The target is the bacterial ribosomal-processing cysteine protease Prp: MIKAEFYESDGFKKGFRVKGHAEYADKGHDIVCAAVSTAVSMAANIITDGFGIDAEVSAVDDEIDLNVKAPDEHSEAVLNILVAQLGMILEEFPDTIKITISEV

The starting binder is a nanobody, numbered sequentially along its chain: QVQLQESGGGLVQTGGSLRLSCKASGRTSGIKQTAWSRQAPGKQREFVASINRGGDITYYSGSVKGRFTVSRDNAKETVYLQMNDLKPEDSAVYYCAAYKRFTVIRPGDNADYWGRGTQVTVSS

A model of the two together, with the target as the first chain:
Amino acid sequence: MIKAEFYESDGFKKGFRVKGHAEYADKGHDIVCAAVSTAVSMAANIITDGFGIDAEVSAVDDEIDLNVKAPDEHSEAVLNILVAQLGMILEEFPDTIKITISEV
Amino acid sequence: QVQLQESGGGLVQTGGSLRLSCKASGRTSGIKQTAWSRQAPGKQREFVASINRGGDITYYSGSVKGRFTVSRDNAKETVYLQMNDLKPEDSAVYYCAAYKRFTVIRPGDNADYWGRGTQVTVSS
């Protein structure tokens, strides 16, 4: 089960923590892990390299964290698109991802 | 043609727990997202928590994060709100709202269906 936690501050999404690894031999779980890793990496790269937004990014073990220091309309849009993309993966592969969005 | 009925409200002491239920009836197949909102006397209605139809995507306001849990049972067409560590400021009428669309942002007051509400009162 992949767990994706998204955080909001002052009405803007500011970051996420995505963790978990499917250690199943099932081919479907391999595809989900690849799709999630690609989507998360692309979102982080768009924020940091594409828009040049100052963010703390780390990738340790099976966890990827991103925290935007000063969220704006661009980082908000990218993070909203990431949530939507994970939702689309869930339509094809139910019960593989748990998404929680919280205000901090 | 969807009817929402909240239940489980009542009087509880500070630190206590309650579980609210929102049962949907009628043509429920079009519901994509369900939310809980609350309104205290003299205050604006505020968002509490939401859950998508699949149960895989949840959203919590900052005031309830870590204390409340939203869940659903699609076989019963019911969404739950487990409220723990209740505080006097949680006292309100709690409303269930249903949406024909899912959105990645906090659901607004533009729900397609509303319940009548259930009173939660937390005593000091």
């Amino acid at each position: 089960m992949i767990k994706a936690e998204f955080y909001e501050s002052d009405g803007f999404k500011k970051g996420f923590r995505v963790k978990g690894h499917a250690e199943y031999a099932d081919k479907g779980h391999d595809i989900v892990c690849a799709a999630v890793s690609t989507a998360v990496s692309m979102a982080a790269n768009i924020i940091t390299d594409g828009f040049g937004i100052d963010a703390e990014v780390s990738a340790v073990d099976d966890e990827i964290d991103l925290n935007v220091k000063a969220p704006d309309e661009h980082s908000e849009a990218v993070l909203n698109i990431l949530v939507a993309q994970l939702g689309m993966i869930l339509e094809e592969f139910p019960d593989t991802i748990k998404i929680t969005i919280s205000e901090v | 043609q969807v009817q929402l009925q909240e239940s489980g409200g009542g009087l509880v002491q500070t630190g206590g727990s309650l579980r609210l239920s929102c049962k949907a009836s009628g043509r429920t197949s079009g519901i994509k997202q369900t939310a809980w909102s609350r309104q205290a006397p003299g205050k604006q209605r505020e968002f509490v928590a939401s859950i998508n139809r699949g149960g895989d995507i949840t959203y919590y306001s900052g005031s309830v994060k870590g204390r409340f849990t939203v869940s659903r049972d699609n076989a019963k067409e019911t969404v739950y709100l487990q409220m723990n560590d209740l505080k006097p400021e949680d006292s309100a009428v709690y409303y269930c709202a249903a949406y024909k669309r899912f959105t990645v942002i906090r659901p607004g007051d533009n729900a397609d269906y509303w319940g009548r509400g259930t009173q939660v009162t937390v005593s000091s």

Every structure and outcome below is a computed prediction, with no laboratory measurement behind it.

Is p.Asp56Gly, in the binder's CDR2, likely to make it stickier toward the target? Yes, likely stickier. Asp56 packs against the target's Leu90 and forms a backbone hydrogen bond with its Ile99, but also brings a negative charge close to its Asp95. Glycine keeps the hydrogen bond and gives up both the packing and the charge. Relief from repulsion may explain the gain, as may a more flexible backbone. This design replaces the starting one as the reference, the best so far.

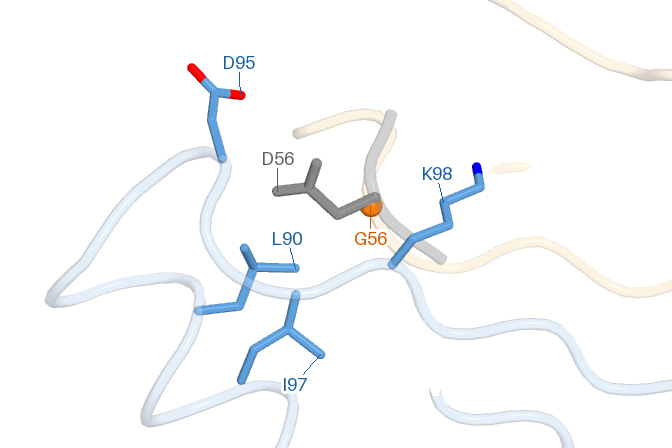
The p.Asp56Gly site, with the old side chain in gray, the new residue in orange and the target's Leu90, Asp95, Ile97 and Lys98 in blue. Here and below, any dashes link polar atoms that lie close in one sampled model; some don't hold up in repeat predictions, and the text doesn't count them.

Could p.Gly56Ile, at the same CDR2 position, cost the binder some of its grip? Yes, the predicted grip loosens sharply. Gly56 bonds to the backbone of the target's Ile99, whereas the isoleucine design cannot be placed on the target with confidence. A bulky, branched side chain may interfere with that close approach of the two backbones. The reference keeps Gly56.

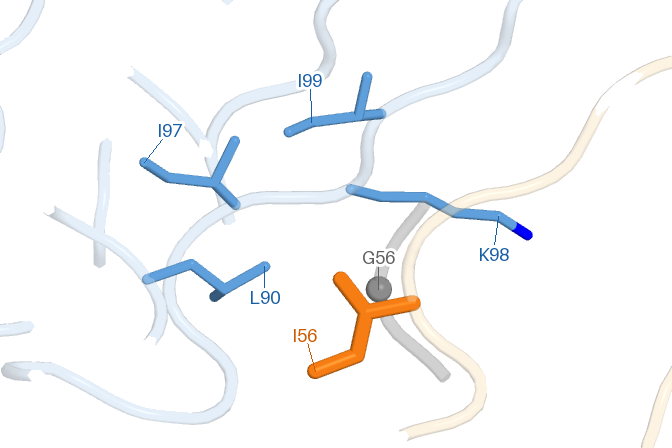
Binder mutation p.Gly56Ile beside the target's Leu90, Ile97, Lys98 and Ile99.

Would p.Val104Thr, in CDR3, be a gain or a loss for binding? A predicted gain. Val104 lies against Asn80, Val83 and Ala84 on a target helix, while its backbone hydrogen-bonds to the target's Lys13. Threonine has nearly the same shape, with a hydroxyl in place of one methyl. It preserves all these contacts and adds a hydrogen bond to Asn80, the likely source of the improvement. The reference now carries Gly56 and Thr104.

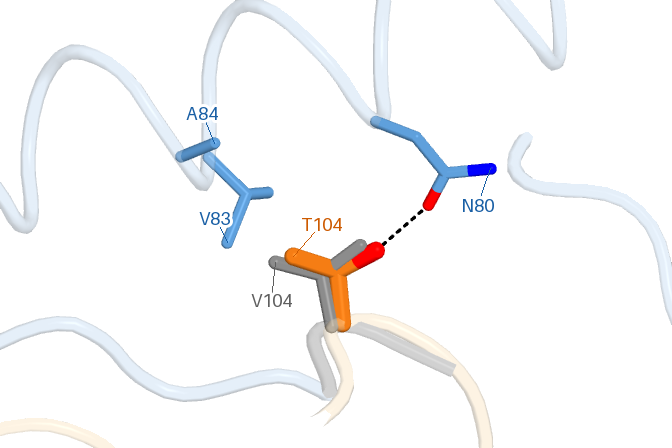
Binder mutation p.Val104Thr with the target's Asn80, Val83 and Ala84.

Say whether p.Gly55Glu, in CDR2, raises binding. It doesn't; it lowers predicted binding greatly. In the reference, the backbone of Gly55 hydrogen-bonds to the target's Lys98, but with glutamate no reliable complex emerges. The contacts do not show why, though the loop may need a backbone shape that glycine adopts more easily. Gly55 stays.

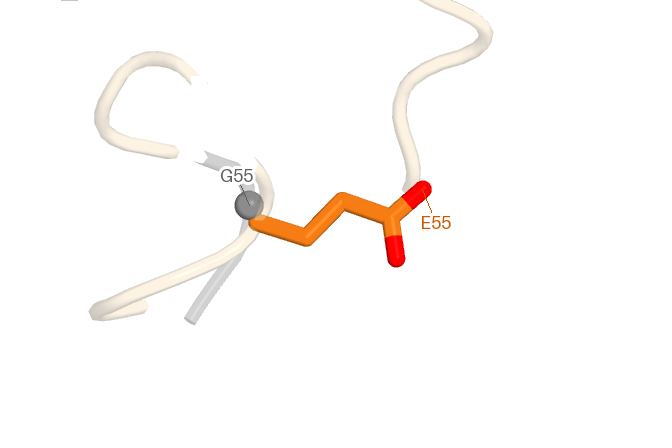
Binder mutation p.Gly55Glu laid onto the reference's pose, with no target residue near enough to be drawn.

If p.Tyr59Trp is introduced into CDR2, does binding go down? Yes, it is predicted to drop steeply. Tyr59 rests against the target's Glu8 and Ile101 and hydrogen-bonds to Glu8. Tryptophan still touches both residues, but the hydrogen bond is gone. This suggests that an aromatic ring alone is not enough, and that tyrosine's hydroxyl or its exact fit matters. The reference is unchanged.

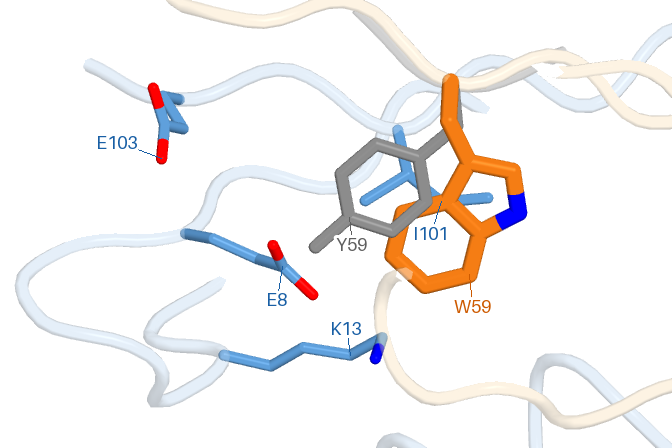
Binder mutation p.Tyr59Trp among the target's Glu8, Lys13, Ile101 and Glu103.

How is binding affected by p.Tyr59Thr? Negatively, and by a wide margin in the prediction. The modelled complex is too uncertain for its contacts to be read. Threonine has a hydroxyl too, but it is probably too short to reach the target's Glu8 as tyrosine does, and it has no ring to lay against Ile101. Tyr59 is retained.

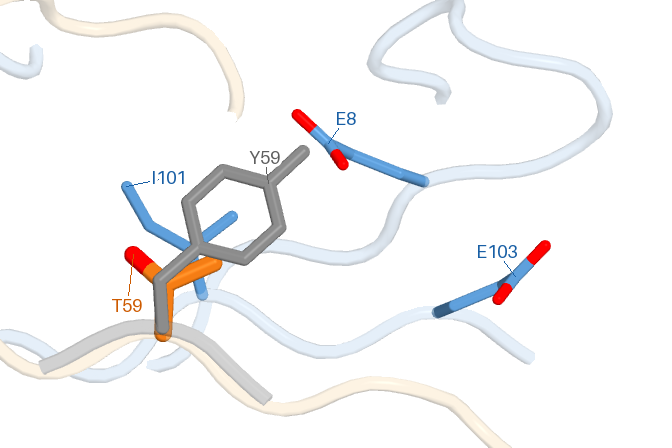
Binder mutation p.Tyr59Thr near the target's Glu8, Ile101 and Glu103.

Is p.Thr104Trp, in CDR3, likely to make the binder stickier? No, likely far less sticky. Thr104 fits against the target's Asn80, Val83 and Ala84, while the tryptophan design finds no convincing placement. A site that accommodates valine and threonine plausibly lacks room for a large double ring. The reference keeps Thr104.

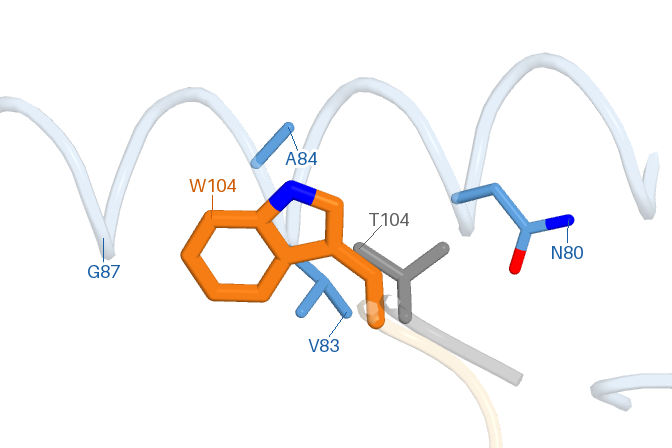
Binder mutation p.Thr104Trp with the target's Asn80, Val83, Ala84 and Gly87.

Could p.Tyr59Lys, in CDR2, cost the binder some of its hold on the target? Yes, the computed hold weakens greatly. Lysine could in principle pair with the target's Glu8, tyrosine's hydrogen-bond partner, yet no dependable pose results. A flexible charged chain seems a poor substitute for a rigid ring that both covers Ile101 and positions a hydroxyl. The mutation is discarded.

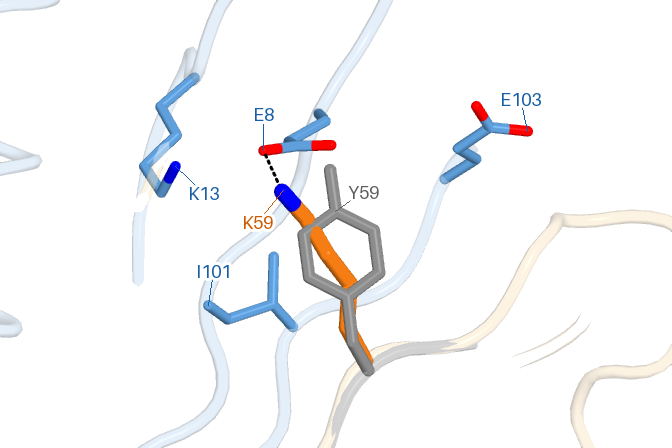
Binder mutation p.Tyr59Lys shown with the target's Glu8, Lys13, Ile101 and Glu103.

Would p.Tyr59Gly be a gain or a loss? A large predicted loss. Glycine has no side chain to meet the target's Glu8 or Ile101, and the binder's position becomes uncertain. Together with the tryptophan, threonine and lysine designs, this suggests that the site needs tyrosine's combination of flat surface and well-placed hydroxyl. Tyr59 remains in the reference.

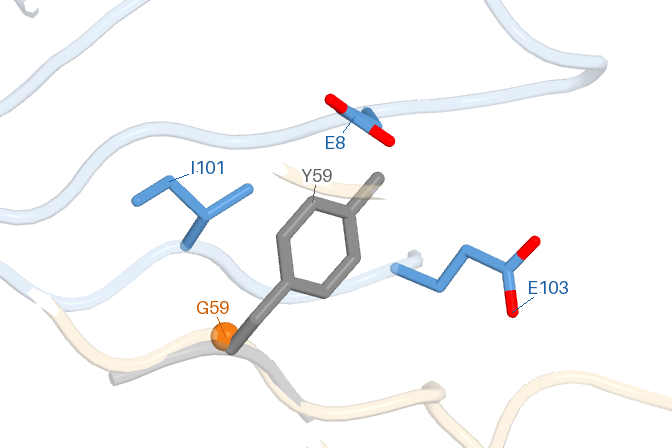
Binder mutation p.Tyr59Gly alongside the target's Glu8, Ile101 and Glu103.

Say whether p.Gly56Tyr, in CDR2, raises binding. It doesn't; predicted binding falls a long way. Gly56 reaches the target's Ile99 through its backbone alone, and with tyrosine there is no trustworthy complex to examine. Tyrosine is not branched next to the backbone as isoleucine is, so bulk may be the problem they share. The reference stays as it is.

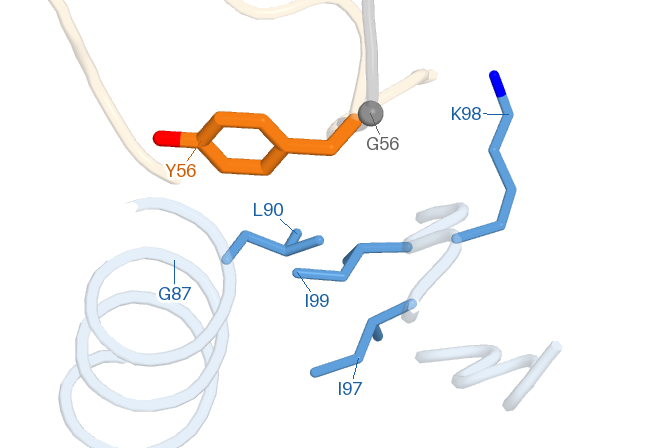
Binder mutation p.Gly56Tyr beside the target's Gly87, Leu90, Ile97, Lys98 and Ile99.

With p.Gly56Leu in place, does binding go down? Yes, the prediction has it dropping sharply. Leucine keeps the backbone hydrogen bond to the target's Ile99 and adds packing against Leu90 and Lys98, but the binder's neighboring Gly55 loses its backbone hydrogen bond to Lys98. The side chain apparently makes room for itself at the loop's expense, so added contact need not mean a better design. Gly56 is kept.

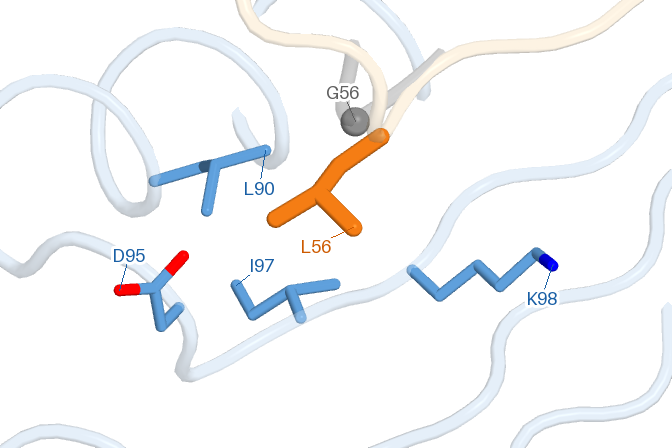
Binder mutation p.Gly56Leu with the target's Leu90, Asp95, Ile97 and Lys98.

How is binding affected by p.Ile57Thr, in CDR2? Very negatively, as modelled. Ile57 makes a hydrophobic contact with the target's Ile99, and the threonine design has no well-defined place on the target. Threonine is smaller and more polar, so it probably covers this greasy surface poorly. Unlike at position 104, its hydroxyl may find no partner here. The reference keeps Ile57.

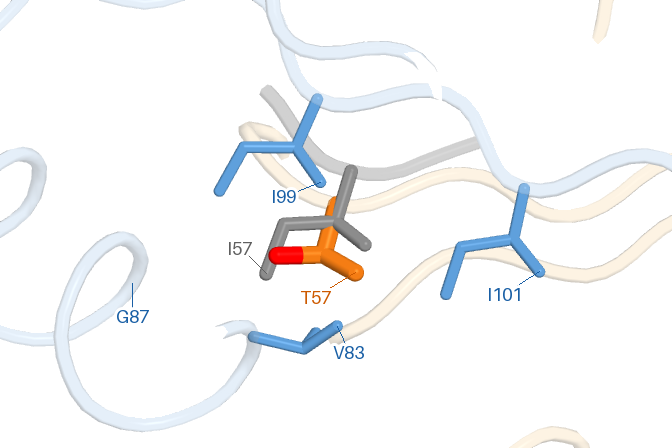
Binder mutation p.Ile57Thr among the target's Val83, Gly87, Ile99 and Ile101.

Is p.Thr58Ile, the next position along CDR2, likely to make the binder stickier? No, likely much less sticky. Thr58 forms backbone hydrogen bonds with the target's Ile99 and Ile101, as neighboring strands of a sheet do, and also hydrogen-bonds to its Thr100. With isoleucine the pose is unreliable. Isoleucine generally suits strands, so the missing hydroxyl or the extra bulk is the more plausible cause. Thr58 stays.

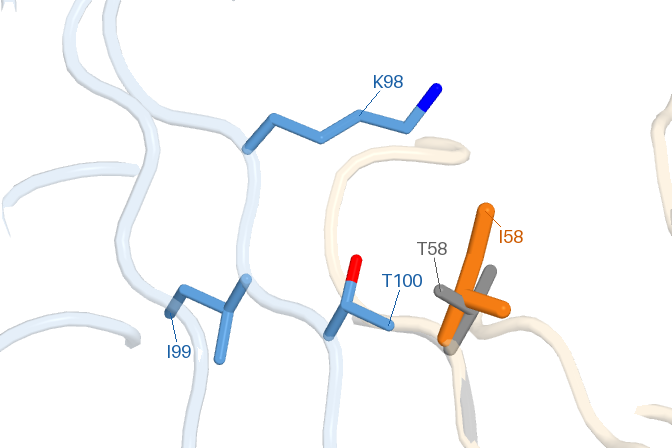
Binder mutation p.Thr58Ile opposite the target's Lys98, Ile99 and Thr100.

Could p.Arg106Phe, in CDR3, cost the binder some of its grip? Yes, it is expected to lose a great deal. Arg106 forms a salt bridge with the target's Glu103, while the phenylalanine design yields no credible arrangement of the two proteins. An uncharged ring cannot replace that ion pair, which may help anchor CDR3. Arg106 remains in the reference.

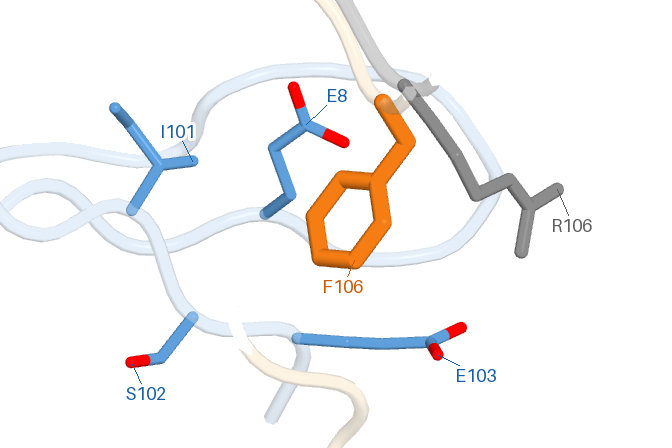
Binder mutation p.Arg106Phe near the target's Glu8, Ile101, Ser102 and Glu103.

Would p.Gly56Ile be a gain or a loss now that the reference carries Thr104? A large predicted loss, as before. Glycine's backbone bond to the target's Ile99 again gives way to an uncertain complex, so the improvement in CDR3 does not rescue the mutation. Aspartate is tolerated here in the starting design, but each larger side chain tried appears to crowd the loop. The reference is unchanged.

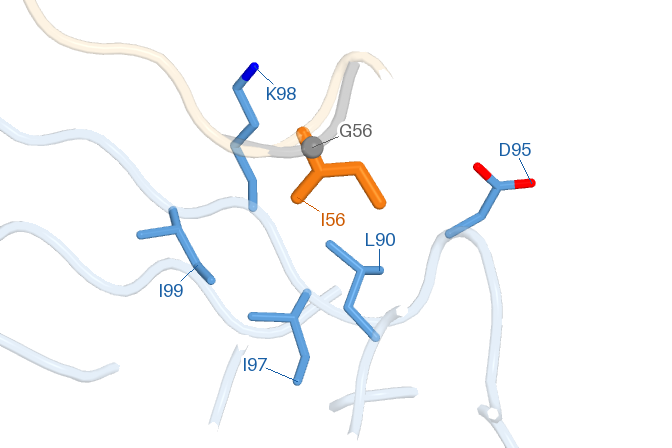
Binder mutation p.Gly56Ile laid onto the reference's pose, with the target's Leu90, Asp95, Ile97, Lys98 and Ile99.

Say whether p.Thr104Asn, in CDR3, raises binding. It doesn't; it lowers computed binding substantially. Asparagine could in principle hydrogen-bond to the target's Asn80 as threonine does, but the design fails to settle into a clear pose. Valine and threonine share a compact branched shape, with a methyl to offer the target's Val83 and Ala84. Since asparagine and tryptophan both lack that shape, fit seems to come before polarity here. Thr104 is retained.

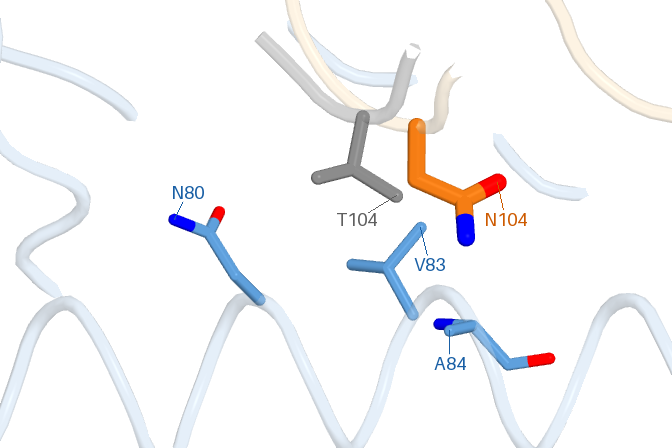
Binder mutation p.Thr104Asn against the target's Asn80, Val83 and Ala84.

If p.Ile105Arg is introduced into CDR3, does binding go down? No, it is predicted to go up. Ile105 only grazes the target's Lys13, Glu76 and Asn80. Arginine forms a salt bridge with Glu76 and packs against Asn80, so its length and positive charge seem to suit this polar stretch of helix. This design becomes the reference.

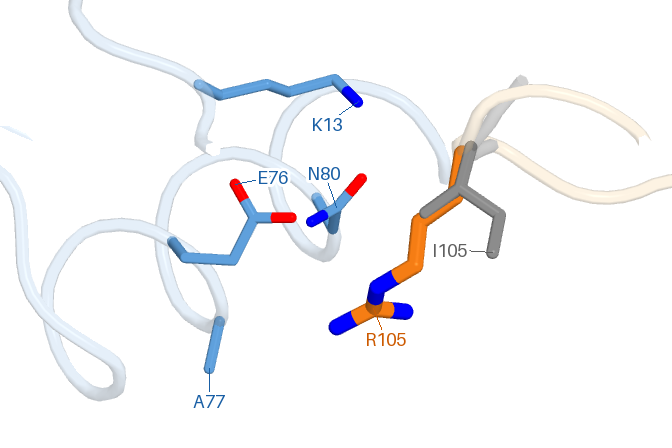
Binder mutation p.Ile105Arg with the target's Lys13, Glu76, Ala77 and Asn80.

The best design overall combines p.Asp56Gly, p.Val104Thr and p.Ile105Arg. Its interface is modelled with confidence, and it is predicted to bind far better than the starting nanobody.

Its sequence is: QVQLQESGGGLVQTGGSLRLSCKASGRTSGIKQTAWSRQAPGKQREFVASINRGGGITYYSGSVKGRFTVSRDNAKETVYLQMNDLKPEDSAVYYCAAYKRFTTRRPGDNADYWGRGTQVTVSS

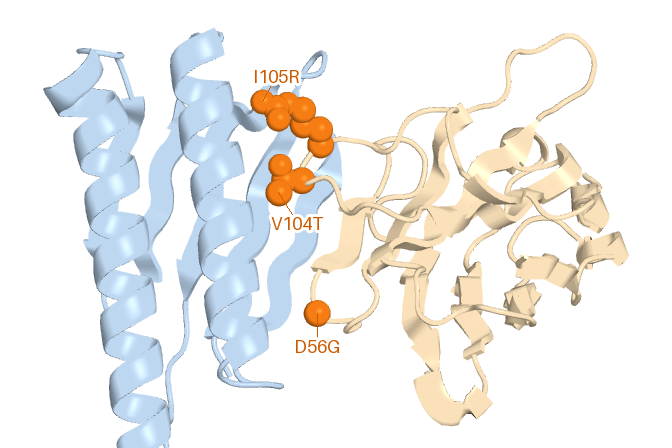
The whole final complex, with the target in pale blue, the binder in pale orange and the side chains that differ from the start as orange spheres.

Against Prp, the predictions favor a binder that lays CDR2 and the adjoining framework along the target's strand from Lys98 to Glu103. Backbone hydrogen bonds from binder positions 55, 56, 58, 60 and 62 carry this pairing. The preferred side chains are glycine at 55 and 56, hydrophobic isoleucine at 57 against Ile99, threonine at 58 for Thr100, and tyrosine at 59 to cover Ile101 and bond to Glu8. The binder's Tyr60 and Lys65 also rest against the target's Thr100 and Ser102, although neither is varied here.

In CDR3, the predictions favor a small branched residue at 104, with threonine best because it fits against the target's Val83 and Ala84 while bonding to Asn80. They also favor arginines at 105 and 106, paired with the target's Glu76 and Glu103. They disfavor glutamate at 55, bulk at 56 or 104, negative charge near the target's Asp95, added polarity that sacrifices packing at 57 or 104, and replacements that give up the polar contacts at 58, 59 or 106.